# Mutational analysis of a minibinder against an ArnR1-like winged helix-turn-helix protein

The target was an ArnR1-like winged helix-turn-helix domain-containing protein from Nitrososphaeria.

Target sequence: MVLRYEMVQQHRSSFKIIGDVLNIARAFGRDGVNITYMLRHANIPYNRFIKVAEQLVRAGLIEERIDDNARRYVITEKGMEYLRSYESFKSVAEAFGLDL

Starting binder: MNEEGLSEEERDRRRRFEQKQRLRAAIKFLKGYLEKLKGQTSGAAKLFKDLIQELIDELEALLQQ

Co-folded model of the target and the binder:
Amino acid sequence: MVLRYEMVQQHRSSFKIIGDVLNIARAFGRDGVNITYMLRHANIPYNRFIKVAEQLVRAGLIEERIDDNARRYVITEKGMEYLRSYESFKSVAEAFGLDL
Amino acid sequence: MNEEGLSEEERDRRRRFEQKQRLRAAIKFLKGYLEKLKGQTSGAAKLFKDLIQELIDELEALLQQ
Repeated sequence: MVLRYEMVQQHRSSFKIIGDVLNIARAFGRDGVNITYMLRHANIPYNRFIKVAEQLVRAGLIEERIDDNARRYVITEKGMEYLRSYESFKSVAEAFGLDL
Repeated sequence: MNEEGLSEEERDRRRRFEQKQRLRAAIKFLKGYLEKLKGQTSGAAKLFKDLIQELIDELEALLQQ
């Protein structure tokens, strides 16, 4: 049995959650993604997302912007660089049976 | 003594041993990756290292069950 099966059955890793959030934000570019869209498409509860977003803002990977009373999250250049590193890491990790 | 029973139990022990060996290899890889990032101090690098450590901790817990 590979480690992927056990990781999937328990919960998405924090790596996977952050990757999913950043990929969704990347798809919206400079326009940013609203909370409602993010919660639905990352399949993540509100309270969990708020903590993840705080982590990502603190790390400089996304920025929070408020436009016309709508809160949006915009990926930064550091966020784009992080995604590239994450995809490289994920590729090698999968050879060890890790599903990220 | 039932040959089928011993064979099944031996196969189960072998599977558990092999699973633990895979976990050990994955942990070794992750620790090596963490060492590669040792000199990187950016916020992004810190998050990446924290996530790797979290994964190591989860795998080590699996190794102990």

All structures and binding outcomes described here were computed, and none was measured experimentally.

## Round 1: A26D and L47F

Binder Ala26, in helix 1, lay against target Leu98, and Leu47, in helix 2, against target Ile18 and Ala59. Under the double mutation, interaction with the target was predicted to be favoured, and the variant became the parent for further mutations.

Asp26 only grazed target Phe96 and Leu98, whereas Phe47 added target Gln55, Leu56, Leu61 and Tyr82 to its contacts. The binder shifted, gaining hydrogen bonds from Tyr33 to the target Phe89 backbone and from Ser42 to target Glu81, while Glu54 lost its bond to target Ser14. The ring probably filled a largely nonpolar pocket better, although neither mutation was tested alone.

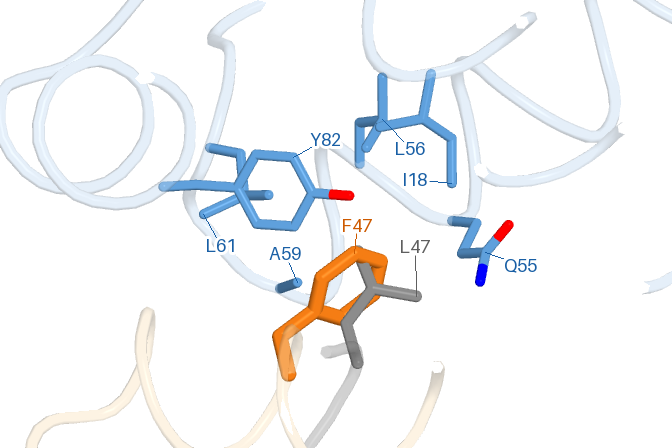
L47F beside target Ile18, Leu56 and Tyr82, with the old side chain gray, the new one orange and target residues blue. Each close-up shows one of several predicted models, with close polar atoms joined by dashes; the description keeps to bonds found in a majority of the models.

## Round 2: A44K and L62T

In helix 2, binder Ala44 rested on target Lys78, Glu81 and Tyr82, while Leu62 brushed target Val8. With these mutations present, the binder's modelled hold loosened sharply.

Thr62 packed against target Val8, but Lys44 lost target Lys78, and both hydrogen bonds gained in round 1 disappeared. A long, positive side chain may have fitted poorly beside the target's own lysine.

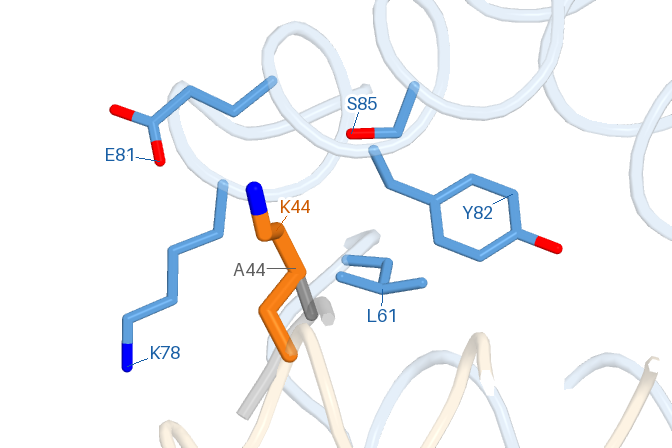
A44K beside target Lys78, Glu81 and Tyr82.

## Round 3: A25L and L30E

In helix 1, binder Ala25 skimmed target Phe96, and Leu30 sat against target Phe89 and Leu98. The predicted effect on binding was a severe impairment.

No reliable binding arrangement emerged. Burying a carboxylate between nonpolar residues was a plausible cause, though the bulkier Leu25 may have contributed.

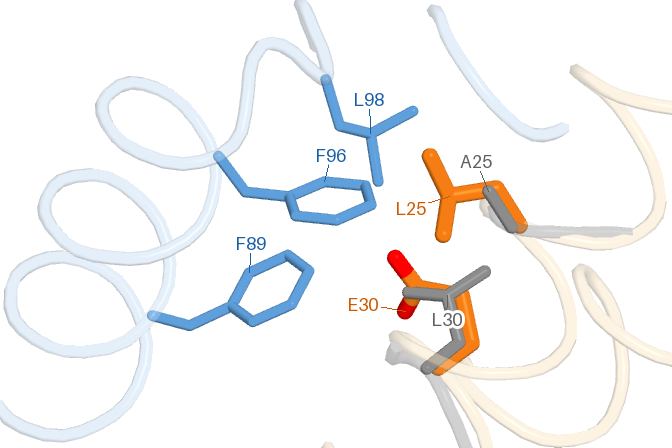
L30E and A25L, overlaid on the parent's pose, with target Phe89, Phe96 and Leu98.

## Round 4: L30V and F48W

Binder Leu30 contacted target Phe89 and Leu98, while Phe48, in helix 2, nestled among target Phe15, Tyr82, Ser85, Tyr86 and Phe89. The variant was expected to bind far less avidly than the parent.

It could not be placed with confidence. Tryptophan may have overfilled the aromatic pocket, or valine may have fallen short of its partners.

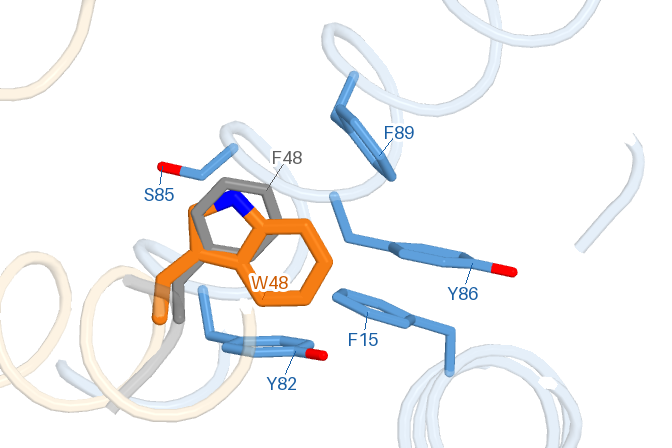
F48W, overlaid on the parent's pose, among target Phe15, Tyr82, Tyr86 and Phe89.

## Round 5: R22K and L30I

Binder Arg22, in helix 1, donated a hydrogen bond to the target Gly97 backbone, and Leu30 met target Phe89 and Leu98. Under this pair, predicted binding was favoured, and the variant became the new parent.

Both replacements preserved those interactions, consistent with lysine remaining a donor and isoleucine matching leucine's nonpolar bulk. Elsewhere, binder Ala44 lost target Lys78 and Phe47 lost target Ile18. The contacts did not explain the gain.

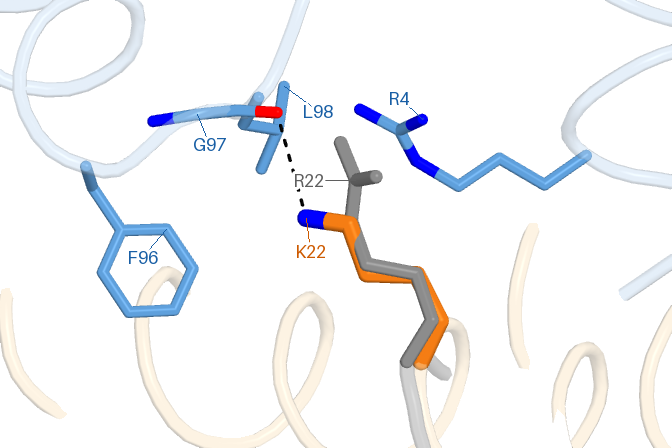
R22K beside target Phe96, Gly97 and Leu98.

## Round 6: F29I and F47W

Binder Phe29, in helix 1, covered target Val92, Ala93 and Phe96, and Phe47 occupied the pocket around target Leu56 and Tyr82. With both replaced, the computed hold weakened greatly.

No dependable pose was found. Isoleucine lacked the broad face of a ring, and tryptophan may have exceeded a pocket that had accommodated leucine and phenylalanine.

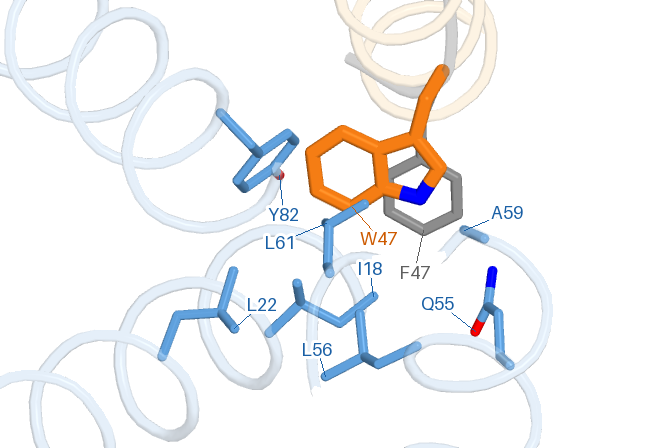
F47W, overlaid on the parent's pose, near target Leu56, Ala59, Leu61 and Tyr82.

## Round 7: D26A and Q65H

In this parent, binder Asp26 leaned on target Leu98, while the terminal Gln65 had no stable target contact. The prediction was a large impairment.

Ala26 settled against target Phe96, and His65 stayed unengaged. Binder Lys22 and Tyr33 lost their hydrogen bonds to the target backbone, despite added nonpolar contacts from Phe47 and Leu55. The reversion was the likelier cause, since aspartate could have oriented Lys22, one helical turn away.

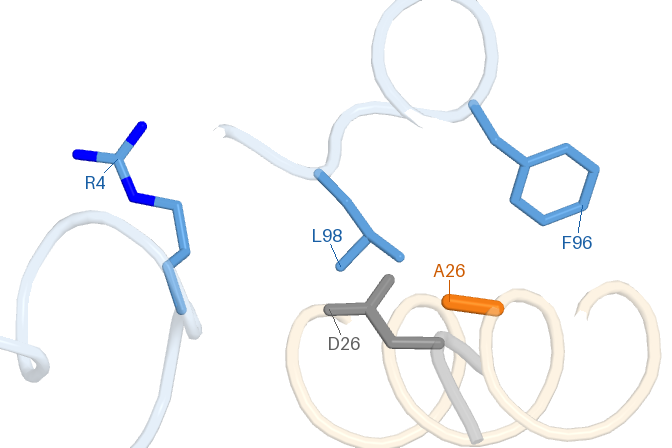
D26A near target Arg4, Phe96 and Leu98.

## Round 8: R15F and A45V

Binder Arg15, in helix 1, had no consistent target partner, and Ala45, in helix 2, grazed target Glu81. The variant was predicted to bind about as well as the parent, which was retained.

Phe15 of the binder reached target Arg4 and Glu6, and Val45 lightly touched target Glu81 and Ser85. Nonpolar bulk against these polar residues apparently offered little.

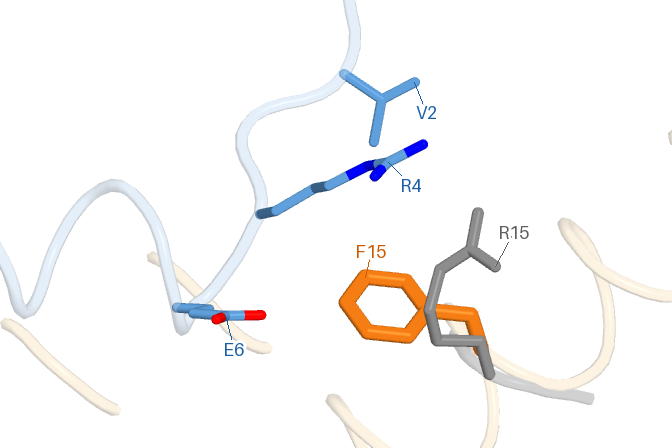
R15F near target Val2, Arg4 and Glu6.

## Round 9: L51E and I52K

In helix 2, binder Leu51 contacted target Phe15, Ile18 and Tyr82, and Ile52 contacted target Phe15 and Phe89. Under these mutations, the modelled interaction was strongly disfavoured.

The complex had no credible arrangement. Two charges on this hydrophobic face would probably have been costly to strip of water.

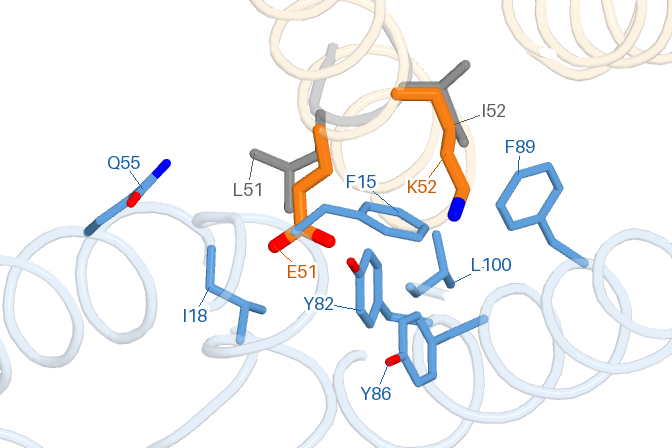
L51E and I52K, overlaid on the parent's pose, with target Phe15, Ile18, Tyr82 and Phe89.

## Round 10: F29M and E58A

Binder Phe29 lay over target Val92, Ala93 and Phe96, while Glu58, in helix 2, made glancing contact with target Ser13. With this pair present, the predicted hold loosened drastically.

The binder's placement became uncertain. Flexible methionine may have been a poor substitute for the rigid ring, although losing Glu58 could also have mattered.

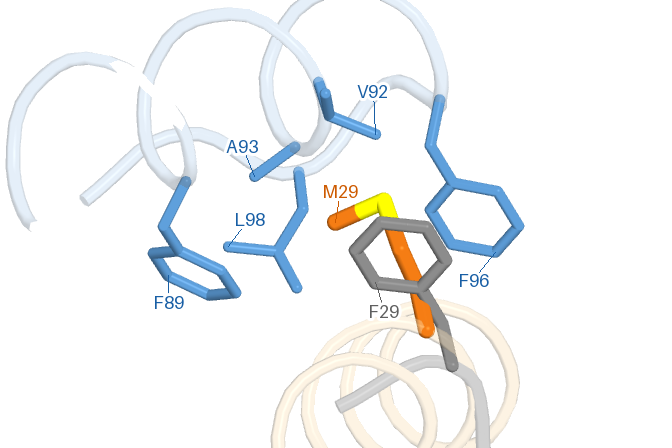
F29M, overlaid on the parent's pose, with target Val92, Ala93 and Phe96.

## Round 11: K20Y and D26S

Binder Lys20, in helix 1, brushed target Met1, and Asp26 rested on target Leu98. The computed effect was an impairment.

Tyr20 found no lasting partner, and Ser26 only skimmed target Phe96 and Leu98. As in round 7, binder Lys22 lost its bond to target Gly97, again suggesting a supporting role for the aspartate.

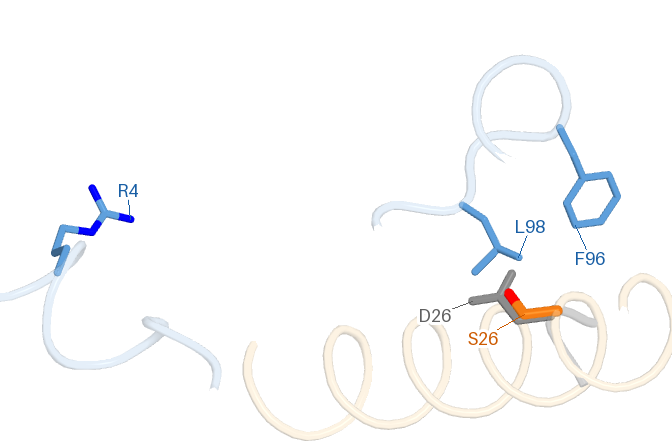
D26S near target Arg4, Phe96 and Leu98.

## Round 12: Y33K and L63E

Binder Tyr33, in helix 1, both packed against target Phe89 and hydrogen-bonded to its backbone, whereas Leu63, in helix 2, had no regular target contact. The variant was expected to bind much less avidly than the parent.

No trustworthy pose resulted, probably because lysine could not combine aromatic packing with a well-placed hydrogen bond. An effect of Glu63 on the binder's fold remained possible.

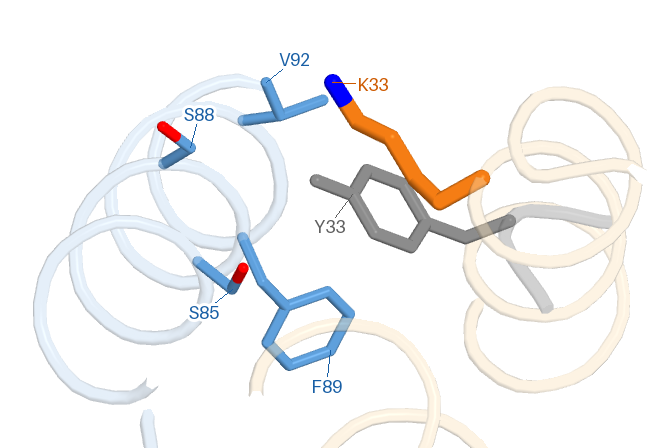
Y33K, overlaid on the parent's pose, near target Ser88, Phe89 and Val92.

## Round 13: F29L and Y33I

Binder Phe29 and Tyr33 together covered target Phe89, Val92, Ala93 and Phe96. With both exchanged, interaction was predicted to be heavily disfavoured.

The binding geometry was left unresolved. Hydrophobicity alone seemed insufficient here, as the replacements lacked both rings and the tyrosine hydroxyl.

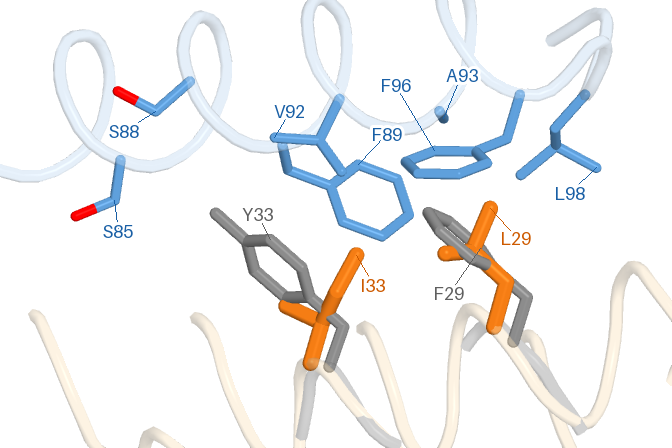
F29L and Y33I with target Phe89, Val92, Ala93 and Phe96.

## Round 14: Q19L and L62F

Binder Gln19, in helix 1, made no persistent target contact, and Leu62 now grazed target Leu3. With these mutations present, the modelled hold loosened.

Leu19 met target Leu3 and Arg4, and Phe62 met target Val8. These added contacts near the target's N-terminus did not account for the decline.

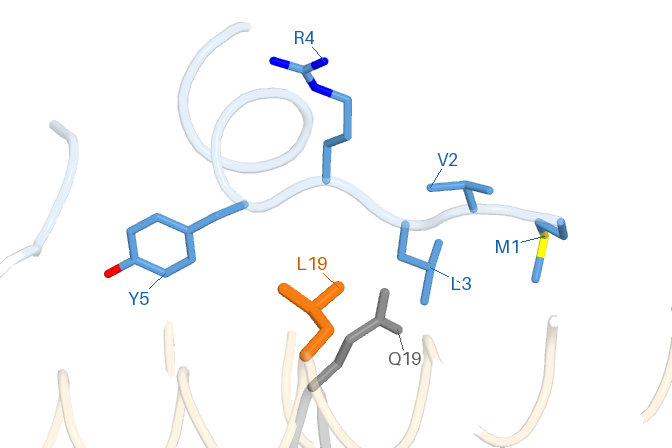
Q19L near target Leu3, Arg4 and Tyr5.

## Round 15: S42N and L51S

Binder Ser42, in the connecting loop, hydrogen-bonded to target Glu81, and Leu51 lay against target Phe15, Ile18 and Tyr82. The predicted net effect was negligible, and the parent was kept.

Asn42 disengaged, but the binder's Ala44 backbone bonded to target Glu81 instead. Ser51 lost target Ile18 yet hydrogen-bonded to target Tyr82, and binder Glu54 regained target Ser14. These polar interactions may have offset reduced packing, including that of binder Ile52 against target Phe89.

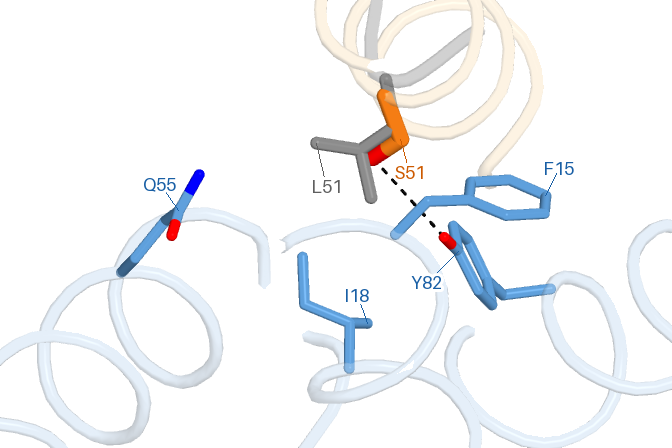
L51S with target Phe15, Ile18 and Tyr82.

## Round 16: E58D and L59V

In helix 2, binder Glu58 lightly touched target Ser13, while Leu59 had no steady partner on the target. The variant was predicted to bind far less avidly than the parent.

Asp58 brushed target Gln9, Val59 contacted target Tyr5, and binder Phe47 regained target Ile18. These contacts left the loss unexplained, although both replacements generally form helices less readily.

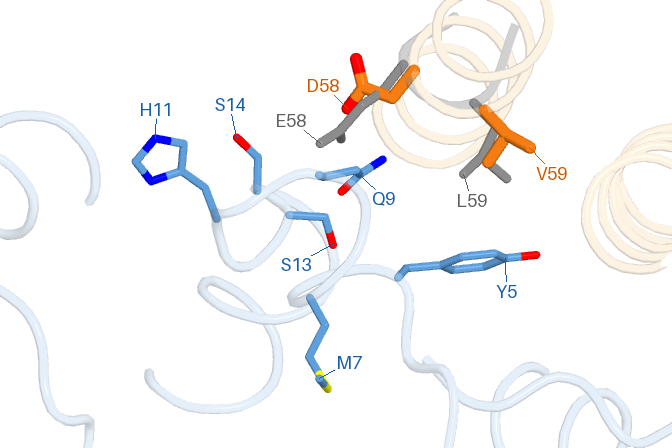
L59V and E58D near target Tyr5, Gln9 and Ser13.

## Final design and interface preferences

The best design came from round 5 and carried R22K, A26D, L30I and L47F. Its predicted binding was far better than that of the starting binder, with a confidently modelled interface.

Final binder: MNEEGLSEEERDRRRRFEQKQKLRADIKFIKGYLEKLKGQTSGAAKFFKDLIQELIDELEALLQQ

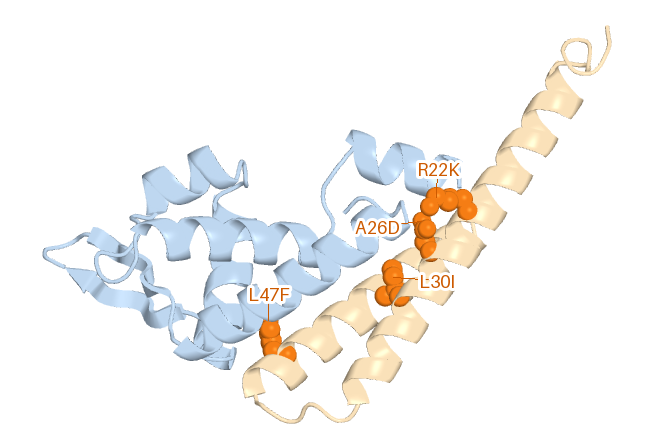
The final complex, with the target pale blue, the binder pale orange and side chains differing from the start as orange spheres.

Because mutations came in pairs, preferences at single positions remained inferences. In binder helix 1, the predictions favoured aromatic Phe29 and Tyr33, with Ile30 or Leu30, over the target's hydrophobic surface from Phe89 to Leu98. They also favoured hydrogen bonds from Tyr33 and Lys22 to the target backbone, with aspartate at position 26.

In helix 2, they favoured phenylalanine at position 47 for the pocket around target Leu56 and Leu61, and at position 48 among target Phe15, Tyr82, Tyr86 and Phe89. Nonpolar Leu51, Ile52 and Leu55 covered target Phe15, although position 51 tolerated serine. A small residue at position 44 and a nearby hydrogen bond to target Glu81 completed the interface.

Added hydrophobic contacts near the target's N-terminus brought no predicted benefit. The predictions favoured avoiding charges at binder positions 30, 44, 51 and 52, tryptophan at 47 or 48, valine at 30, shortened side chains at 58 and 59, and loss of the rings at 29 and 33.